# Nanobody variants against a Pseudomonadota ferredoxin

The nanobody covers a mixed surface on this Pseudomonadota ferredoxin: a stretch of β-strands carrying aromatic, aliphatic and charged side chains, together with neighbouring helices and loops.

Target sequence: MYVILTTKPDEFHTVMEDGVTSVESYDYIFYGRKRANFTIAQIDGAERITIVEDTPPNIVNKVPSKLFESFGTLEEARAELDTLTHYGSMDIELRLV

Starting nanobody: EVQLVESGGGLVQPGGSLRLSCAASGFKLSNSLSAWYRQAPGKGRELVAGINMFGGTKYADSVKGRFTISRDNAKNTLYLQMNSLRPEDTAVYYCAARVLYAYGGYPGSMYWGQGTLVTVSS

This is the structural model for those sequences.
Amino acid sequence: MYVILTTKPDEFHTVMEDGVTSVESYDYIFYGRKRANFTIAQIDGAERITIVEDTPPNIVNKVPSKLFESFGTLEEARAELDTLTHYGSMDIELRLV
Amino acid sequence: EVQLVESGGGLVQPGGSLRLSCAASGFKLSNSLSAWYRQAPGKGRELVAGINMFGGTKYADSVKGRFTISRDNAKNTLYLQMNSLRPEDTAVYYCAARVLYAYGGYPGSMYWGQGTLVTVSS
Repeated sequence: MYVILTTKPDEFHTVMEDGVTSVESYDYIFYGRKRANFTIAQIDGAERITIVEDTPPNIVNKVPSKLFESFGTLEEARAELDTLTHYGSMDIELRLV
Repeated sequence: EVQLVESGGGLVQPGGSLRLSCAASGFKLSNSLSAWYRQAPGKGRELVAGINMFGGTKYADSVKGRFTISRDNAKNTLYLQMNSLRPEDTAVYYCAARVLYAYGGYPGSMYWGQGTLVTVSS
């Protein structure tokens, strides 16, 4: 089971805690600036995913992992990531990190 | 609570224009994949136009050059400008968003508005 976890600088980030294994991670580059990170991860026993807001009051959200849209294969997760990022013809890059 | 509320539908003559609005609450549209879908009577729901969190857009071939999707992040509102309307554009139009993050919401879920009817009468 694969999920796509998102971090958007200066807005929110997803915490990679025990039970969440990063498989592939991509920086989304728009006109030379990192605008987001998308991580394809496997859930290996984590019941909740931690998402932290990066603006005051810095709310912590513990989201049940079962509620994330999941993908049976890495290829399916990659296809959804492409859908998330290829809306348009603008100068963008997914940079594997 | 995540909500999407459409407005701006109505009856219009062929060749006319309408602007649809979708007010979003409970999440930022800039943290979503947002889109307009439509469903004509007896047909399946189809993508009309989409806009990603960074402003990239996508259009169905049938509406390219006539429809423009846009987003006002300050108003948290999604728009669809529909020009040169044709009878085959008659449908219920739905605002939709795949939410990447929502305070109190479910990341990764698709949310839908109630729909707004557009009728193009020849």

All structures and outcomes are computed, not measured, with each substitution's effect inferred from a prediction of the interface. Numbering runs sequentially along each chain and follows no antibody scheme.

At the outset, CDR1 meets target Lys8, Glu11 and Phe12 and also reaches Leu84. CDR2 lies against target Tyr28, Arg35, Ala36, Phe38 and Tyr87. CDR3 covers target Ile51, Val63, Leu67 and Phe68 and forms salt bridges to Glu69 and Glu80. Each design is built on the incumbent, the best design so far, and judged against it.

1. Once Y106R is made in CDR3, the predicted interaction with the target is strengthened. Arginine rests against target Leu67 just as tyrosine did, but next door, binder Pro107 gains a main-chain hydrogen bond with target Glu69. A flexible, charged side chain may let the loop settle better beside this acidic residue. This design becomes the incumbent.

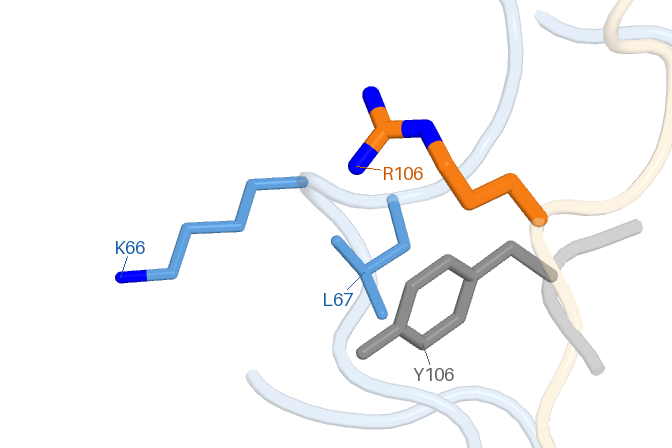
Y106R beside target Lys66 and Leu67, with the old side chain gray, the new one orange and target residues blue. Dashes in these pictures mark polar contacts in a single prediction; the text follows the consensus of the predictions, so the two can differ.

2. For F54Y with G108L, the computed verdict on binding is strongly unfavorable. In the incumbent, CDR2's Phe54 lies against target Tyr28, Phe30, Arg35 and Ala36, while CDR3's Gly108 grazes target Glu69. The variant cannot be placed reliably, so we cannot tell whether the added hydroxyl or the bulk replacing glycine is responsible. Neither is kept.

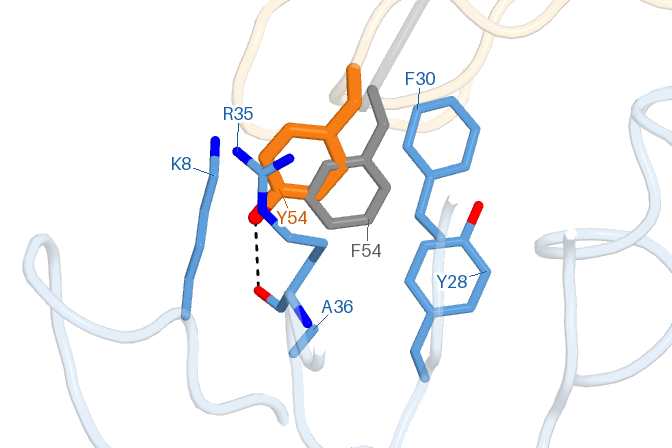
F54Y among target Lys8, Tyr28, Phe30, Arg35 and Ala36.

3. What F54W and R106V do together is reduce predicted binding. Tryptophan keeps the phenylalanine's partners and valine still touches target Leu67, but the main-chain bond from binder Pro107 to target Glu69 disappears. That fits the idea that arginine helps position the loop, although the larger ring may carry its own cost. The incumbent stands.

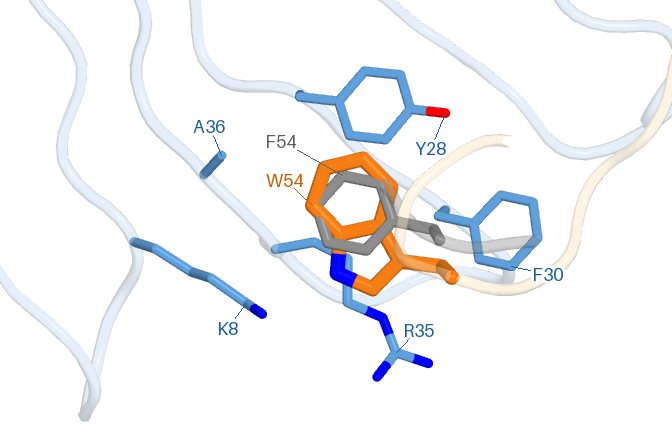
F54W with target Lys8, Tyr28, Phe30, Arg35 and Ala36.

4. The modelled interaction between the target and the L33I, V99L, P107V variant suffers badly. In CDR1, Ile33 retains target Leu84 and Tyr87, and binder position 99 makes no persistent contact either way. The visible loss is at binder 107, where valine keeps target Phe68 but gives up Val63 and the backbone bond to Glu69. A new contact between binder Met53 and target Phe38 evidently cannot compensate, and the design is dropped.

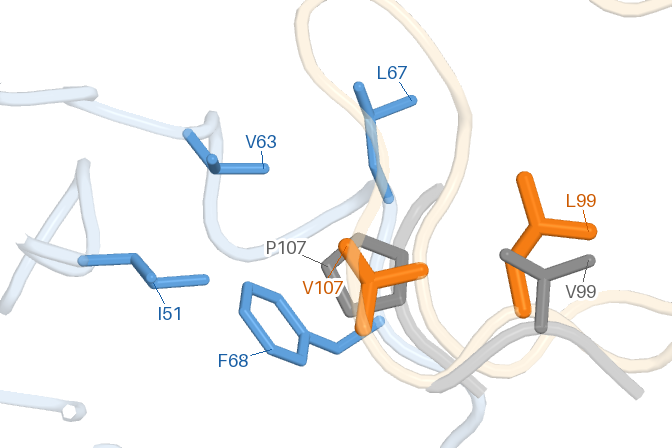
P107V and V99L, shown with target Ile51, Val63, Leu67 and Phe68.

5. G50E with P107I is predicted to make the nanobody a more potent binder than the incumbent. In CDR2, Glu50 lies against target Tyr87 and hydrogen-bonds to it, where glycine hardly reached. Binder Ile107 keeps target Val63 and Phe68 and now pairs its backbone with both Leu67 and Glu69, plausibly because it has the amide hydrogen that proline lacks. Binder Ser109 also gains a hydrogen bond to target Glu69. Both substitutions are carried forward, and their contributions cannot be separated.

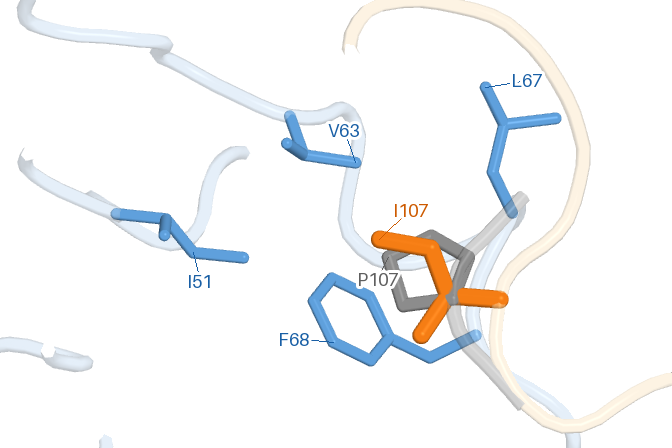
P107I against target Ile51, Val63, Leu67 and Phe68.

6. Once R106I is made, the predicted interaction is severely undermined. Binder Arg106 by now only brushes target Leu67, yet replacing it leaves no dependable model of the complex. So light a contact does not explain the loss; a β-branched hydrophobic residue may disturb the shape of CDR3. Arginine stays.

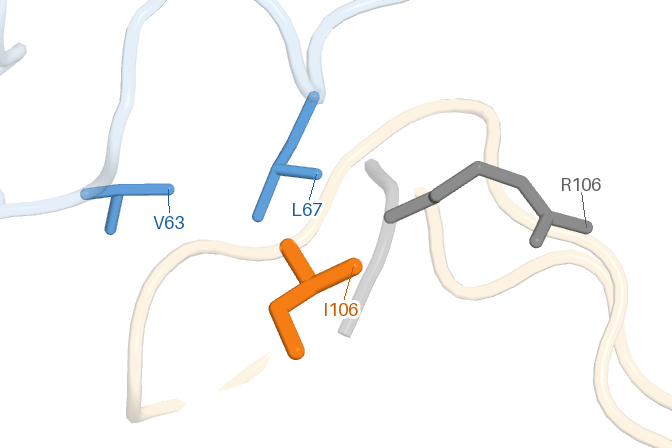
R106I near target Val63 and Leu67.

7. For T57I with I107R, the predicted binding verdict is heavily unfavorable. Binder position 57 is marginal to the interface before and after. Arginine at 107 lies along target Leu67, Phe68 and Glu69, but without isoleucine's Val63 contact or backbone bonds. The whole nanobody shifts, and its Leu33 leaves target Leu84 and Tyr87. A charge probably suits the hydrophobic patch under 107 poorly, and the pair is discarded.

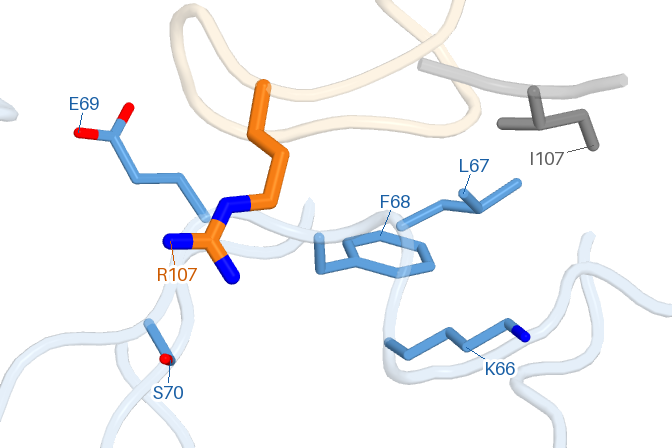
I107R with target Lys66 through Ser70, the old binder superimposed on the new pose.

8. What G56S, Y101A and A102N do is sharply reduce expected binding. Binder Gly56 and Ala102 touch the target only lightly, whereas CDR3's Tyr101 sets its ring against target Phe12, Ile51 and Glu53 and hydrogen-bonds to Glu53 and Asn61. Alanine can replace neither ring nor hydroxyl, making it the likeliest culprit, though there is no trustworthy pose to inspect. None is retained.

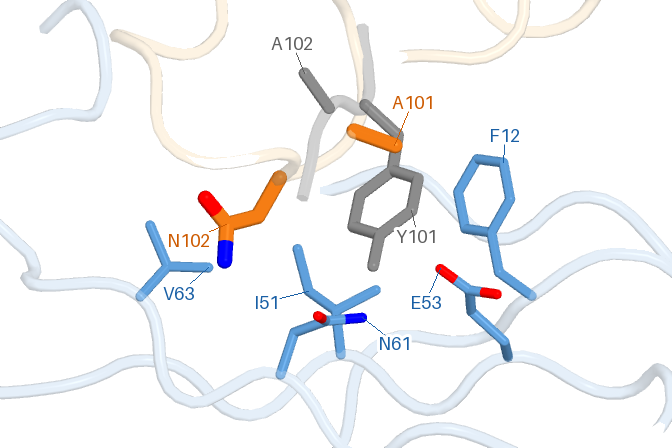
Y101A and A102N with target Phe12, Ile51, Glu53, Asn61 and Val63.

9. The computed interaction between the target and the M53N, Y101D, R106W variant suffers greatly. Again the complex cannot be modelled with confidence. Aspartate at binder 101 would remove the ring and bring a negative charge near target Glu53. Binder Met53 and Arg106 make only glancing contacts, but design 6 shows that replacing the arginine alone can be costly, so the blame may be shared. The incumbent remains.

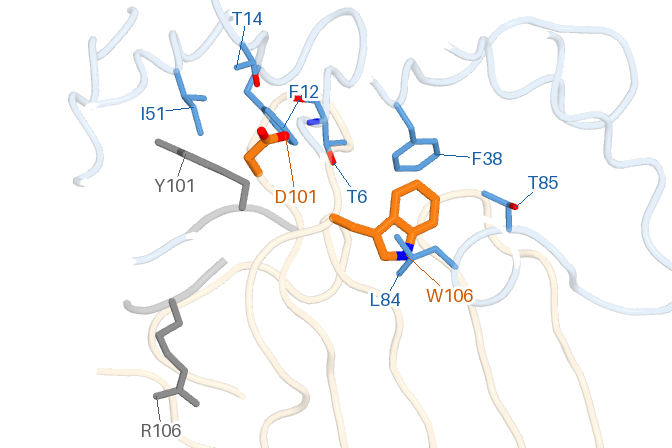
R106W and Y101D overlaid on the earlier pose, with target residues including Phe12, Phe38, Ile51 and Leu84.

10. S109R is expected to render the nanobody less potent at binding than the incumbent. In CDR3, Ser109 hydrogen-bonds to target Glu69, whereas arginine merely skims it and forms no salt bridge. A short, well-placed hydroxyl appears more useful here than an opposite charge on a long side chain. Serine is kept.

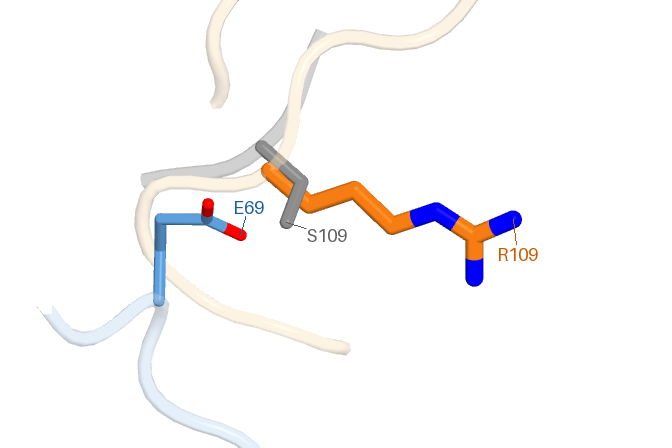
S109R beside target Glu69.

11. With G108R in place, the modelled interaction is drastically weakened. Binder Gly108 scarcely meets target Glu69, and the arginine variant finds no convincing placement. As leucine here also accompanied a large loss in design 2, CDR3 may need glycine's small size or backbone freedom at this point. Glycine stays.

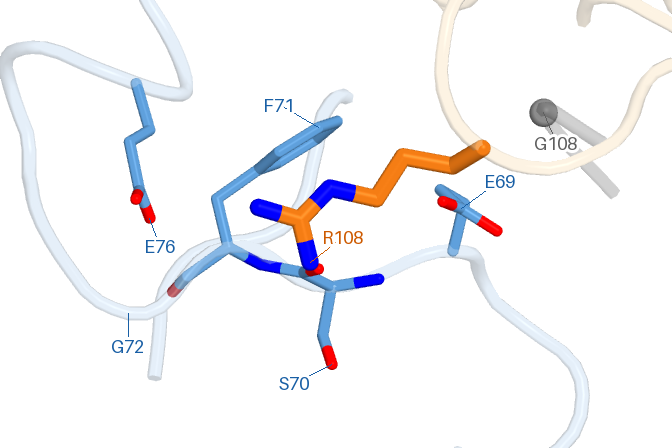
G108R overlaid on the earlier pose, near target Glu69, Ser70, Phe71, Gly72 and Glu76.

12. For E50D with Y103L, the computed binding verdict is about neutral. The shorter aspartate loses target Tyr87. In CDR3, Leu103 still lies against target Ile59 and Asn61; hydrogen bonds to Asn61 from binder positions 101 and 103 go, while one from the backbone of binder Ala102 appears. Either the lost contacts matter little in this setting or the changes offset each other. The incumbent is retained.

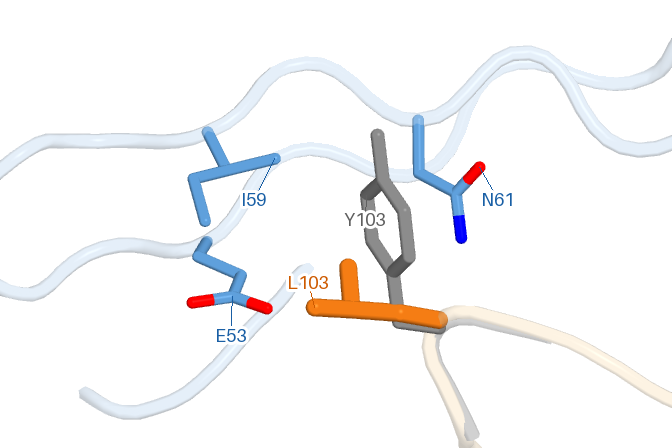
Y103L alongside target Glu53, Ile59 and Asn61.

13. What G56S, R98K and Y103P do together is boost predicted binding. CDR2 regroups around target His86: binder Ser56 hydrogen-bonds to it through backbone and side chain, and binder Glu50 switches to it from Tyr87. Binder Asn52 also gains a bond to the backbone of target Leu84. In CDR3, Lys98 preserves the salt bridge to target Glu80, while Pro103 gives up most of tyrosine's contact with target Ile59 and Asn61. The new polar network is the most visible explanation, though no substitution is isolated. All three pass into the incumbent.

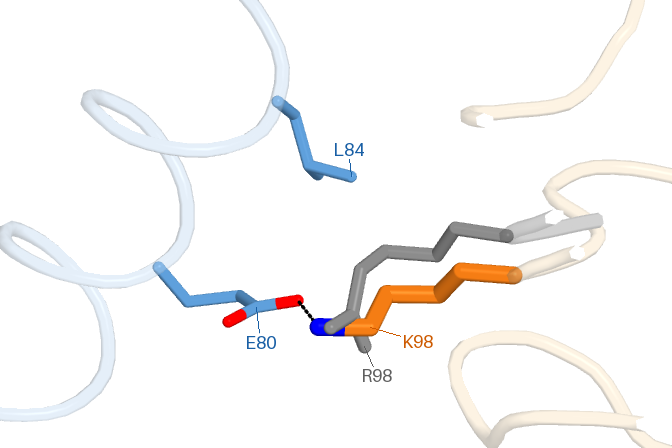
R98K next to target Glu80 and Leu84.

14. The predicted interaction between the target and the S56P, P103Y, I107V variant suffers severely. Proline at binder 56 cannot donate hydrogen bonds and lies against target Phe30 instead of His86, while binder Glu50 returns to target Tyr87. Binder Val107 keeps its backbone bonds but misses target Val63, as in design 4. The restored Tyr103 touches target Asn61, apparently too little to offset these losses, and the design is set aside.

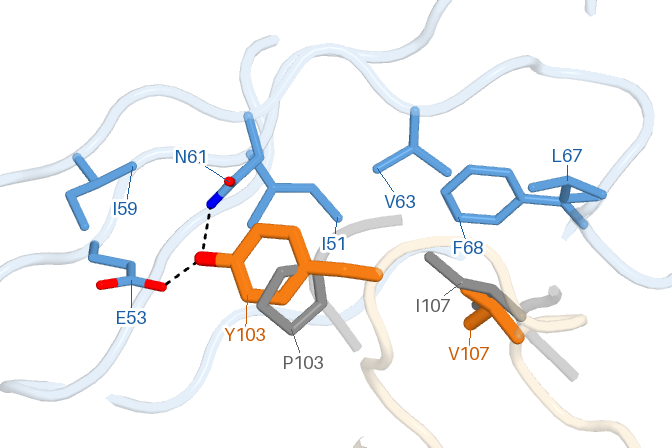
I107V and P103Y with target residues including Ile59, Asn61, Val63 and Phe68.

15. N31K with I107M is predicted to leave the nanobody far less potent at binding. In CDR1, lysine keeps asparagine's contact with target Phe12 but loses the hydrogen bond to target Lys8, whose charge it may repel. Binder Met107 holds target Phe68 while losing Val63 and the backbone bond to Glu69. Either could do the damage, despite a new salt bridge from binder Lys98 to target Glu69. Neither is adopted.

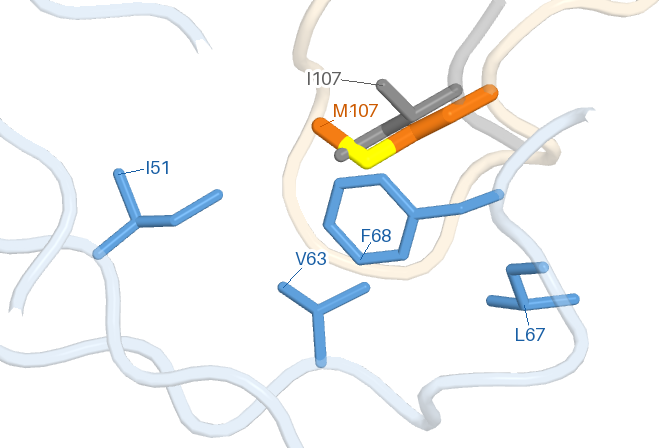
I107M facing target Ile51, Val63, Leu67 and Phe68.

16. Once N52S and F54L are made, the computed interaction is weakened. Binder Asn52 hydrogen-bonds to the backbone of target Leu84 and Thr85, and serine seems too short to do so. Leucine at binder 54 keeps target Tyr28 and Arg35 and picks up Phe30, but lets go of Ala36 and Phe38. Both smaller side chains probably fit less snugly, and the incumbent holds.

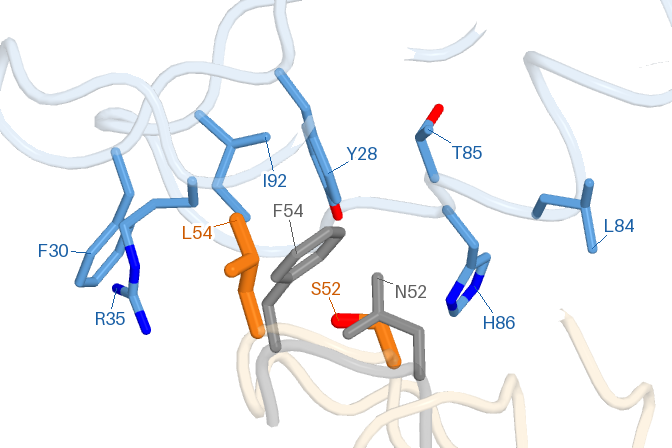
F54L and N52S with target residues including Tyr28, Phe30, Arg35, Leu84, Thr85 and His86.

17. For M53L, Y101F and I107L, the modelled binding verdict is unfavorable. Each conservative change gives something up. Binder Leu53 has looser contact than methionine with target Lys8 and Phe38. Binder Phe101 preserves the ring packing but, lacking a hydroxyl, loses the hydrogen bonds to target Glu53 and Asn61. Binder Leu107 keeps the backbone pairing but misses target Val63. The costs cannot be apportioned, and none is kept.

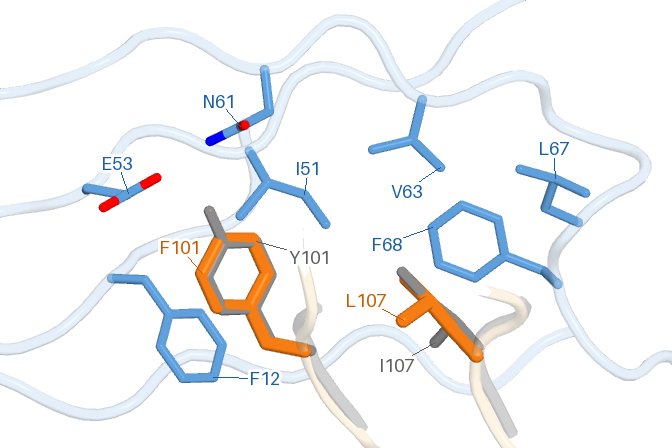
Y101F and I107L with target Phe12, Ile51, Glu53, Asn61, Val63, Leu67 and Phe68.

18. What S30D and F54Y do is cut predicted binding steeply. In CDR1, Asp30 keeps the backbone bond to target Lys8 but sits close to the like charge of target Glu11. Binder Tyr54 bonds to the backbone of target Arg35 and trades Ala36 and Phe38 for Lys8 and Phe30, while binder Asn52 loses its bond to target Leu84. Repulsion and a displaced ring may both contribute. The incumbent is unchanged.

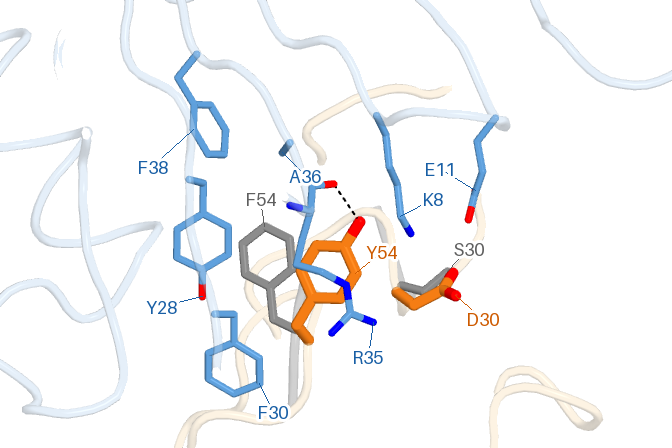
F54Y and S30D with target Lys8, Glu11, Tyr28, Phe30, Arg35, Ala36 and Phe38.

19. The expected interaction between the target and the E50G, S109R variant suffers heavily. Glycine removes binder Glu50's hold on target His86, and the contacts of binder Asn52 and Ser56 with that loop partly unravel. Binder position 109 only grazes target Glu69 with either residue. S109R alone cost less in design 10, suggesting that the glutamate matters, although the background differs. Both substitutions are rejected.

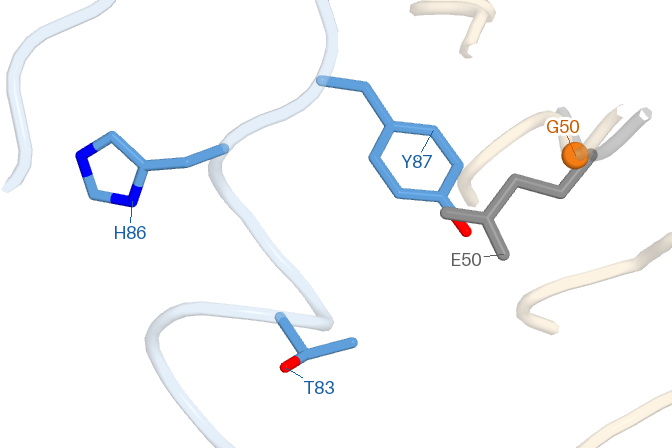
E50G near target Thr83, His86 and Tyr87.

The best design overall is design 13, which carries G50E, G56S, R98K, Y103P, Y106R and P107I. Its interface is modelled with confidence, and it is predicted to bind far better than the starting nanobody.

Final sequence: EVQLVESGGGLVQPGGSLRLSCAASGFKLSNSLSAWYRQAPGKGRELVAEINMFGSTKYADSVKGRFTISRDNAKNTLYLQMNSLRPEDTAVYYCAAKVLYAPGGRIGSMYWGQGTLVTVSS

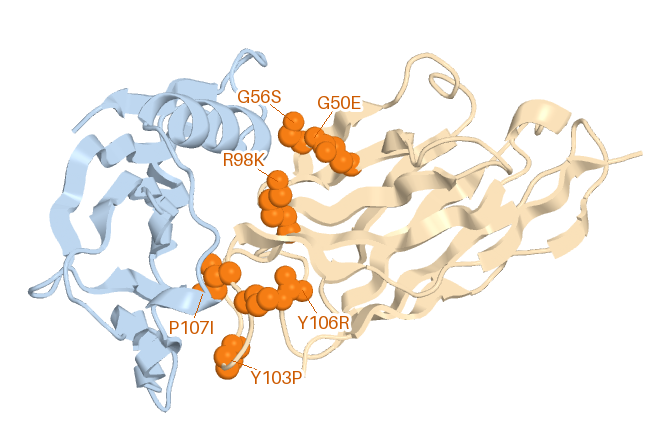
The whole final complex, with the target pale blue, the binder pale orange and side chains that differ from the start as orange spheres.

For this target, the predictions favor three packing anchors, although most of the evidence comes from combined substitutions. At binder 107, isoleucine is the only residue tried that both reaches target Val63 and Phe68 and pairs its backbone with Leu67 and Glu69. At binder 101, tyrosine offers a ring to target Phe12 and Ile51 and a hydroxyl to Glu53 and Asn61. At binder 54, phenylalanine spans target Tyr28, Arg35, Ala36 and Phe38.

Around these, the predictions favor polar side chains of suitable reach: binder Glu50, Asn52 and Ser56 around target His86, binder Lys98 or a similar cation opposite target Glu80, and neutral Ser30 and Asn31 in CDR1 beside target Lys8. Binder Leu33 and Leu100 add hydrophobic cover for target Leu84, as binder Met53 does for target Phe38.

The predictions argue against new charges at binder 30 and 31, and against even conservative swaps at the anchors. They also caution against treating lightly contacting CDR3 residues as free to change: position 103 accepts varied side chains, but Arg106, Gly108 and Ser109 are best left in place.